Fitting a nanobody to a Phenylobacterium glycosyltransferase

The surface this nanobody covered was a mix of greasy helical side chains, exposed backbone along a strand and a loop, and charged residues of both signs. It belonged to a cell wall biosynthesis glycosyltransferase from an unclassified Phenylobacterium, and the sequence used may be just one domain of that protein.

Target sequence: MISVVIPAAQAVRDLAGLLPALVPAVVSGLVREAILVDPAPDGAMLAICEDSGAGLASDLASALERARGELILALPPALRLRPGWEESLRRHLESGGGPALVCAAPPSLIERLTGPRLAGVLLPADRARERKPADLAGLRRRLGRAALLT

Starting nanobody: QVQLVESGGGLVQAGDSLRLSCAASGRTSDIYTVAWFRQAPGKEREFVAAIRWDGGRTYYADSVRGRFTISKDNAKNTVNLRMNSLKSEDTAIYYCAASDVSFTELRLLPRIYRYWGQGTQVTVSS

Residues are numbered sequentially along each chain, with no antibody scheme. The nanobody's CDR3 loop lay across the target's Leu22, Val26, Val27 and residues 31–34, while CDR1 reached target Glu33 and Arg68, and CDR2 met Glu50 and Asp51. All structures and binding effects here were computed, and none was tested experimentally. Each candidate was built from the best design so far, called the working design, and compared with it.

1. I31L swapped a CDR1 isoleucine, which had no steady contact with the target, for its isomer. Predicted binding was weaker, and the starting nanobody remained the working design. The candidate could not be placed reliably on the target, and the contacts offered no explanation.

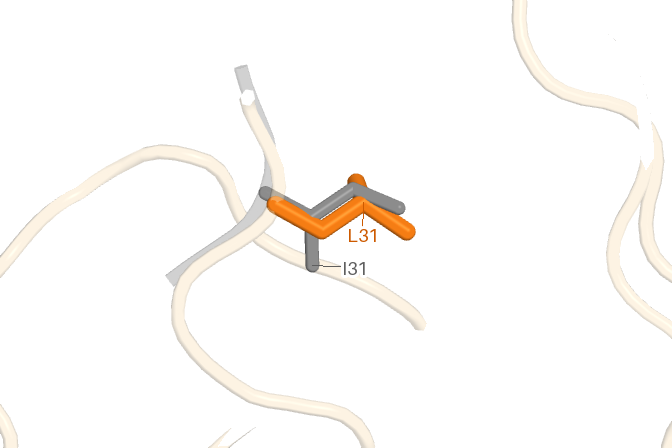
I31L, with no target residue near enough to draw; close-ups show the old side chain in gray, the new one in orange and target residues in blue. Only one of the repeated predictions is pictured each time, with dashes for its possible hydrogen bonds; a bond that most other predictions lack is treated as absent in the text.

2. F103I changed the CDR3 phenylalanine that nestled among the target's Leu22, Val26, Val31, Glu33 and Ala34. Computed binding went down sharply, and the mutation was dropped. No convincing complex emerged. Isoleucine is also hydrophobic, so this spot probably needed the reach and flat shape of the ring as well.

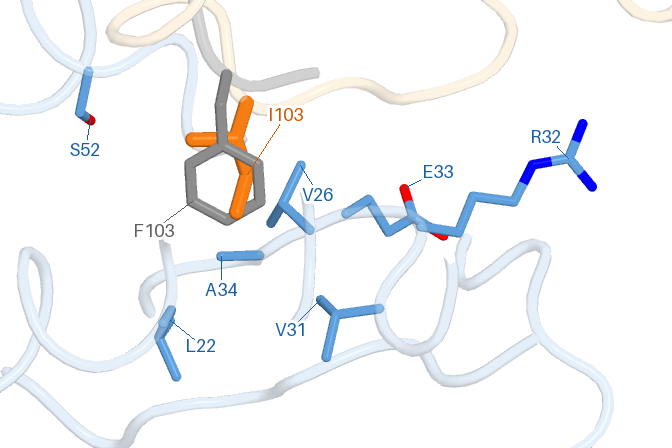
F103I among target Leu22, Val26, Val31, Glu33 and Ala34.

3. Y32R/D100F/S102R altered CDR1 and CDR3. The binder's Tyr32 had hydrogen-bonded to target Glu33 and leaned on Arg68, Asp100 had grazed target Arg32, and Ser102 had bonded to the backbone of target Arg32 and Ala34. This candidate was expected to be a much weaker binder and was set aside. Its position was uncertain, but two new arginines near the target's own may have brought crowding and repulsion.

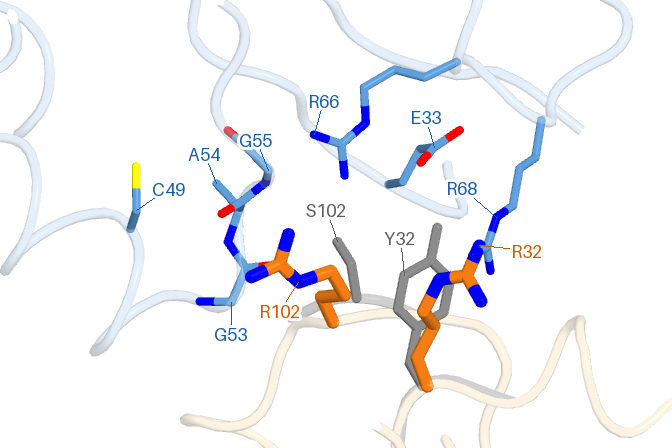
S102R and Y32R, laid onto the earlier design's pose, near target Glu33, Gly53 and Arg68.

4. S102N changed that CDR3 serine alone, where it rested against target Glu33 and bonded to the backbone on either side. Predicted binding was much stronger, and this became the working design. Asn102 kept those contacts and also reached target Gly53, touching it and hydrogen-bonding to its backbone. The longer amide side chain likely bridged strand and loop better than a short hydroxyl could.

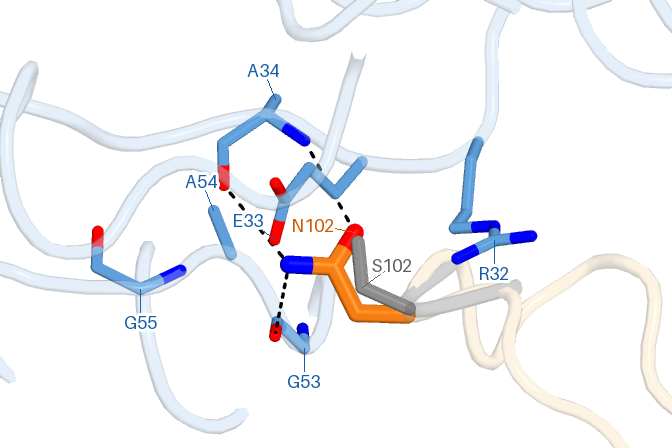
S102N between target Arg32, Glu33, Ala34 and Gly53.

5. S29E/Y32G/N102D replaced the binder's Ser29, whose backbone bonded to target Arg68, its Tyr32, which touched Glu33 and Arg68, and the bridging Asn102. Computed binding fell steeply, so none was kept. The model found no dependable pose. Glycine removed the tyrosine ring, while aspartate lacked asparagine's hydrogen-bond donor and would put negative charge beside target Glu33. Either could have mattered.

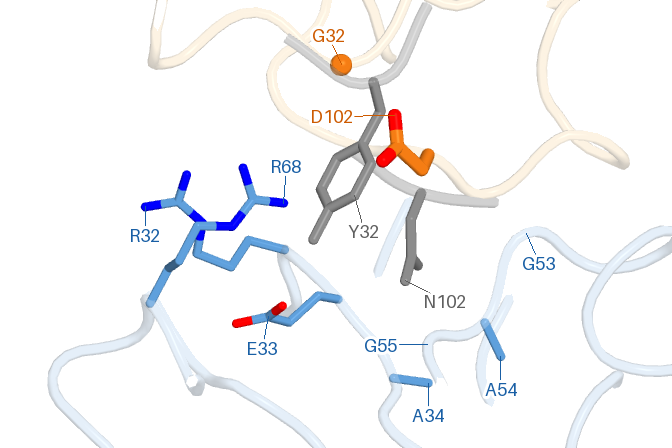
N102D and Y32G with target Arg32, Glu33, Ala34, Gly53 and Arg68.

6. R114D reversed the charge of a CDR3 arginine that sat close to the target's likewise positive Arg32. The result was expected to be a far weaker binder, and Arg114 stayed. No reliable pose was found, which the contacts did not explain, since relieving repulsion should have helped. Perhaps the arginine supported the loop's own shape.

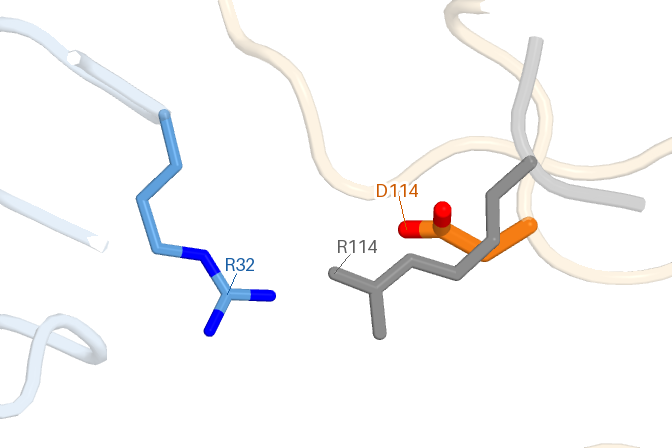
R114D beside target Arg32.

7. D100A/V101F/R114T changed three CDR3 residues around target Arg32. In the working design, Asp100 formed a salt bridge with it, Val101 pressed against it and Arg114 lay nearby. Predicted binding was much weaker, and the candidate was discarded. With no trustworthy pose, the cause stayed open, though a phenylalanine may have been too bulky for the valine's space.

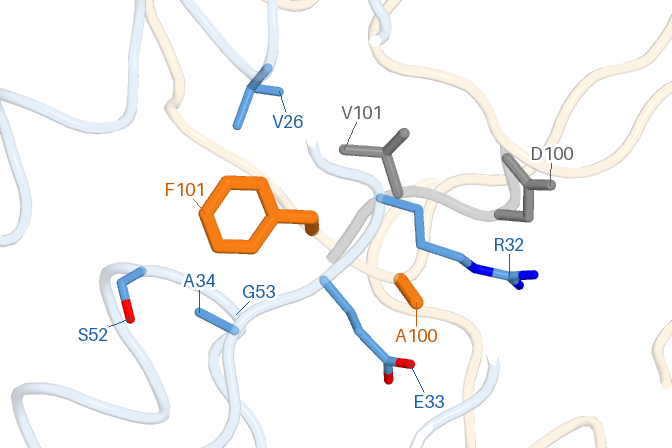
V101F and D100A near target Val26, Arg32 and Glu33.

8. V101D/F103S made two hydrophobic CDR3 residues polar: the valine against target Arg32, and the ring beside target Leu22, Val26 and Val31. Computed binding went far down, leaving the working design unchanged. The nanobody no longer settled convincingly on the target, plausibly because serine left most of the ring's hydrophobic seat empty.

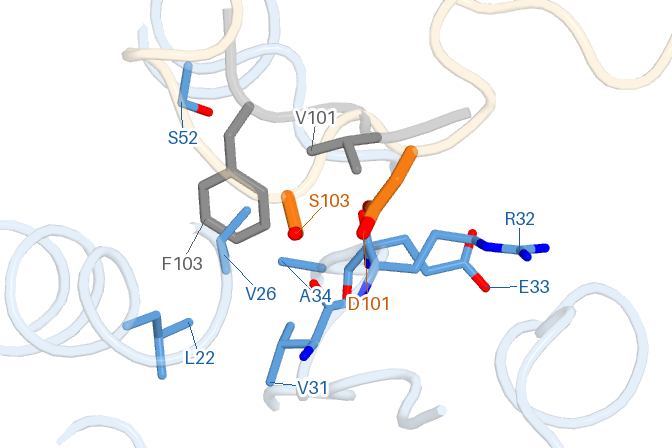
F103S and V101D, laid onto the earlier design's pose, with target Leu22, Val26, Val31 and Arg32.

9. G55S/D100L replaced a CDR2 glycine with no lasting target contact and the CDR3 aspartate paired with target Arg32. This candidate was expected to be a much stronger binder, and both mutations were carried forward. Ser55 made no steady contact either, while Leu100 bonded to Arg32 through its backbone. Elsewhere, the backbone of binder Asp30 gained a bond to Arg32, and binder Arg52 gained one to the backbone of target Gly53. The loops may have seated better overall, though neither mutation could be credited alone.

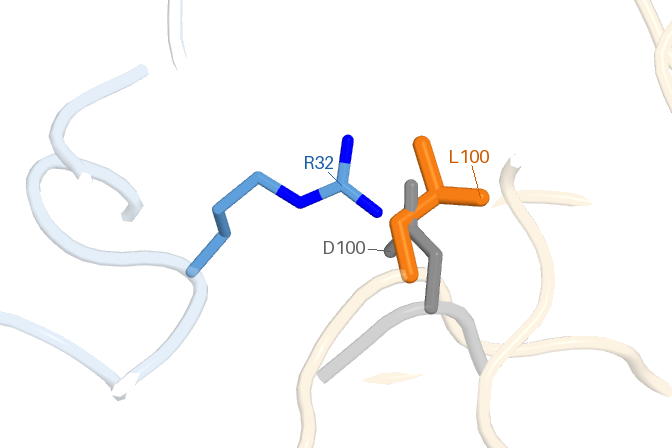
D100L beside target Arg32.

10. R57N/L106M/R111F changed Arg57 in CDR2, which was salt-bridged to target Glu50, and two CDR3 residues. Leu106 had covered target Val23, Val26 and Val27, and Arg111 had touched Val27 and bonded to its backbone. Predicted binding was far weaker, and all three were rejected. The complex was too uncertain to read, but asparagine could not have supplied the salt bridge, nor phenylalanine a side-chain hydrogen bond.

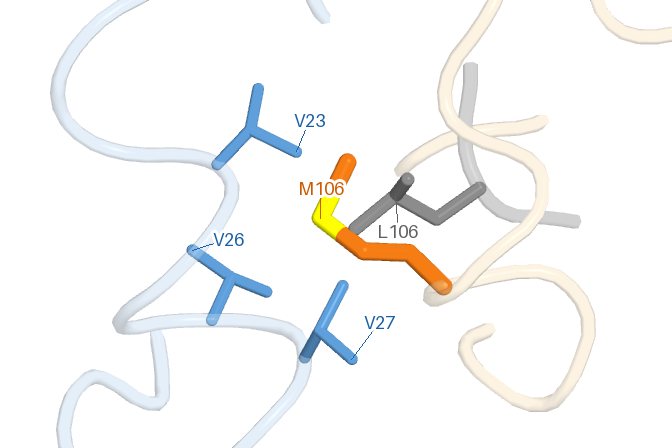
L106M against target Val23, Val26 and Val27.

11. N102S/R111K restored serine where the binder's asparagine bonded to the backbone of target Ala34 and Gly53, and put lysine in place of the arginine at target Val27. Computed binding dropped substantially, so the working design stood. Ser102 lost both of those bonds, and Lys111 still touched Val27 but no longer bonded to it. Binder Leu106 also left target Val23, although Phe103 gained contact with Arg32. The missing hydrogen bonds were the likeliest cost.

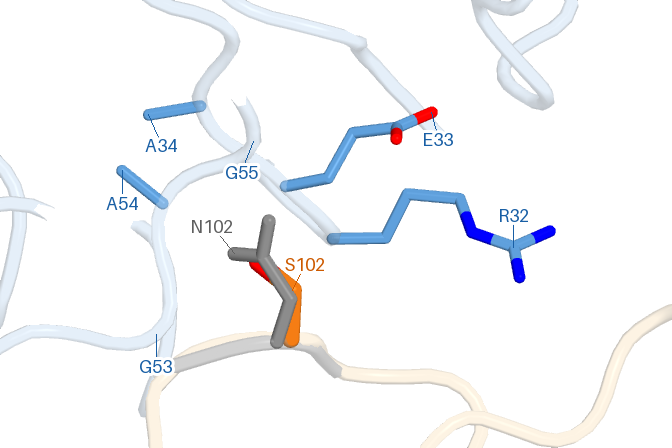
N102S with target Arg32, Glu33, Ala34 and Gly53.

12. Y32R/L100V/F103M replaced the binder's tyrosine at target Glu33 and Arg68, its leucine at target Arg32, and its ring in the Leu22 and Val26 patch. The candidate was expected to bind much more weakly and was not adopted. It had no well-defined pose. Flexible methionine may have filled the patch poorly, and the new arginine may have been repelled by Arg68.

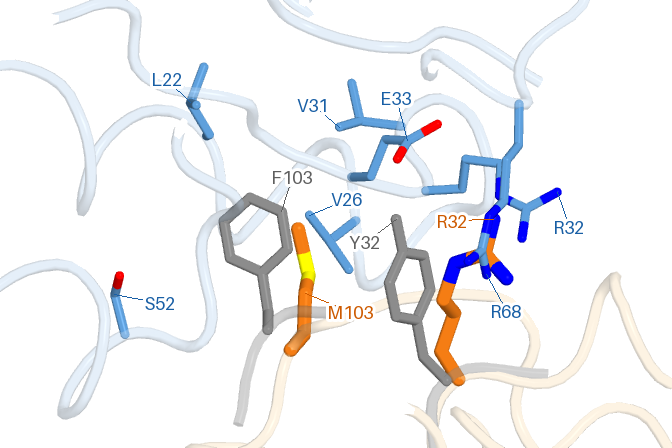
F103M and Y32R, laid onto the earlier design's pose, near target Leu22, Val26, Glu33 and Arg68.

13. R52Y/V101T/N102S changed binder Arg52 and Asn102, both bonded to the backbone of target Gly53, along with Val101, which lay against target Val26 and Arg32. Predicted binding was considerably weaker, and nothing was retained. Tyr52 had no steady target contact, and Ser102 held Gly53 but lost Glu33 and Ala34. Thr101 preserved the valine's packing and added a bond to the Arg32 backbone, apparently too little to compensate.

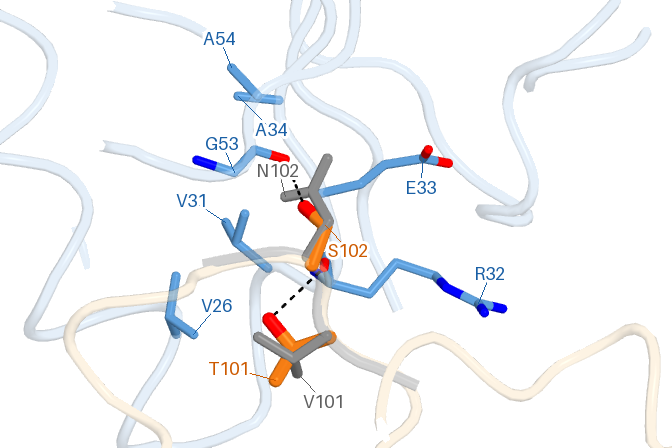
N102S and V101T with target Val26, Arg32, Ala34 and Gly53.

14. T104S/L106R altered the CDR3 threonine whose backbone paired with that of target Ser52, and the leucine over target Val23, Val26 and Val27. Computed binding went down heavily, and the pair was dropped. No pose was credible. A charged arginine on three valines seemed the likelier problem, since serine could in principle keep the backbone bond.

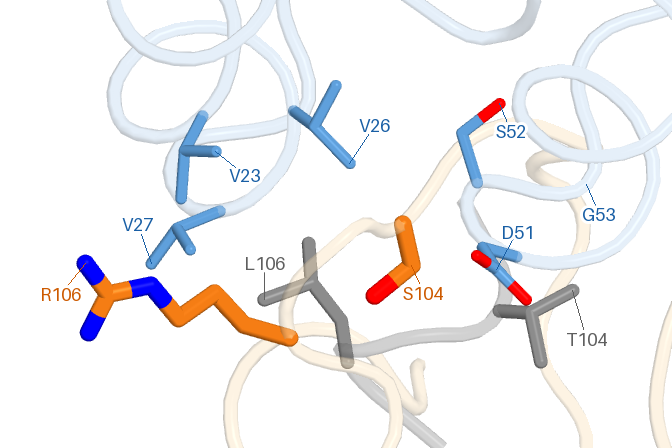
T104S and L106R near target Val23, Val26, Val27 and Ser52.

15. L100V/F103Y shortened the binder's leucine at target Arg32 and added a hydroxyl to the ring beside target Leu22, Val26 and Ala34. Predicted binding was much weaker, so the working design held. The placement was unreliable. Burying a hydroxyl in that greasy spot could have been costly, though the valine's effect was not separated out.

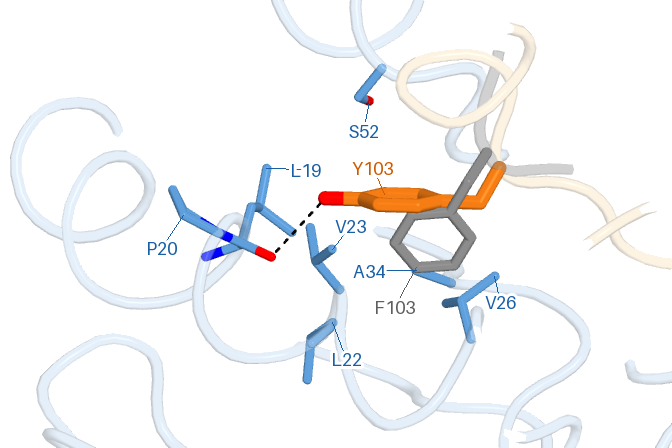
F103Y among target Leu19, Leu22, Val23, Val26 and Ala34.

16. I31L/T104I/L108F changed binder Ile31, now just brushing target Arg68, Thr104, paired with the backbone of target Ser52, and Leu108 in CDR3, which had no steady contact. Computed binding went up, and all three entered the working design. Ile104 kept the backbone bond and packed against target Ser52 and Gly53, while neighboring Glu105 came to rest on target Asp51 and Ser52. The backbone of Leu31 bonded to Arg68, and Phe108 stayed clear of the target. The added packing may explain the gain. I31L alone had lowered predicted binding earlier, so it either depended on context or was carried by its companions.

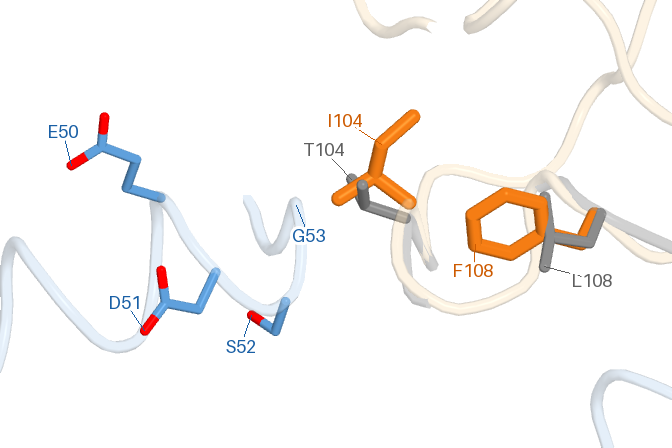
T104I and L108F with target Glu50, Asp51, Ser52 and Gly53.

17. D30N/D54E/L100P changed binder Asp30 and Asp54, by now salt-bridged to target Arg32 and Arg68 respectively, and Leu100, whose backbone bonded to Arg32. Predicted binding was about the same, and the working design was kept. Asn30 traded the salt bridge for a hydrogen bond, Glu54 only skimmed Arg68, and Pro100 retained the backbone bond. Neither those salt bridges nor the leucine side chain seemed essential, unless the effects cancelled.

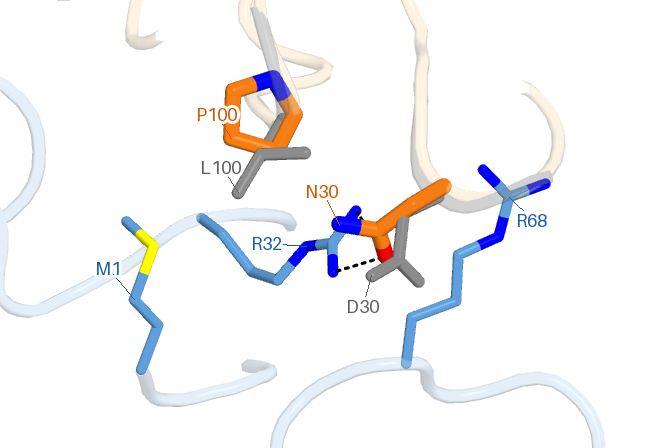
D30N and L100P near target Met1, Arg32 and Arg68.

18. F103Y/L106F enlarged two CDR3 residues, the ring among target Leu22, Val26 and Val31 and the leucine on target Val23 and Val26. This candidate was expected to be a far weaker binder and was discarded. It produced no dependable complex, perhaps because two bigger side chains crowded the same helix.

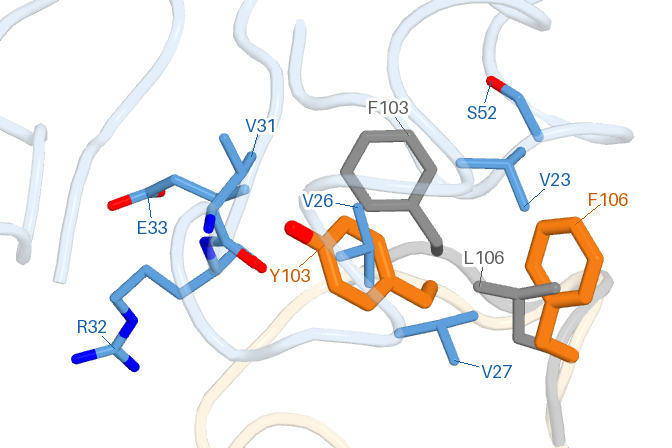
F103Y and L106F, laid onto the earlier design's pose, with target Val23, Val26, Val27 and Val31.

The best design overall was candidate 16, carrying I31L/G55S/D100L/S102N/T104I/L108F. Its interface was modelled with confidence, and its predicted binding was much stronger than that of the starting nanobody.

Final nanobody: QVQLVESGGGLVQAGDSLRLSCAASGRTSDLYTVAWFRQAPGKEREFVAAIRWDSGRTYYADSVRGRFTISKDNAKNTVNLRMNSLKSEDTAIYYCAASLVNFIELRFLPRIYRYWGQGTQVTVSS

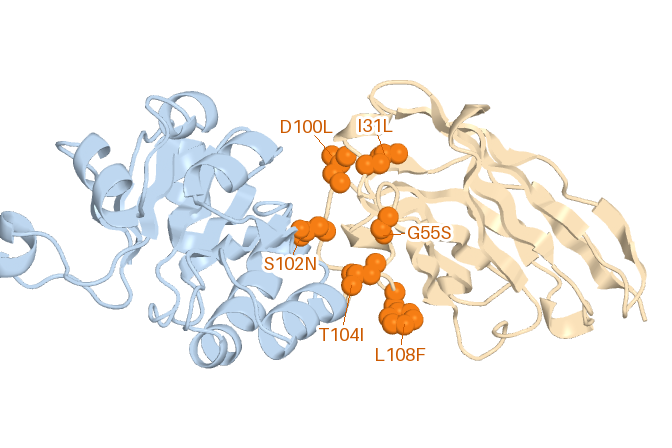
The whole final complex, with the target in pale blue, the binder in pale orange and side chains that differ from the start as orange spheres.

The predictions favored a binder anchored by CDR3. They preferred phenylalanine at 103, against the target's Leu22, Val26 and Val31, and every candidate replacing it fared much worse, although only isoleucine was tried alone. Asparagine at 102, bonding to the backbone of target Ala34 and Gly53, was the one gain traced to a single mutation. With less certainty, they favored compact hydrophobic side chains on either side: Val101 at target Val26 and Arg32, Ile104 at Ser52 and Gly53, and Leu106 on the helical valines. Position 100 appeared to work through its backbone and did not need a negative charge.

Around that core, the best models kept binder Tyr32 at target Glu33 and Arg68, and binder arginines at 52, 57 and 111 facing target Gly53, Glu50 and Val27. The predictions argued against charge or extra bulk on the hydrophobic patch, against serine or a charged residue at 102, and against turning binder Arg114 into aspartate merely because it sat near another positive charge.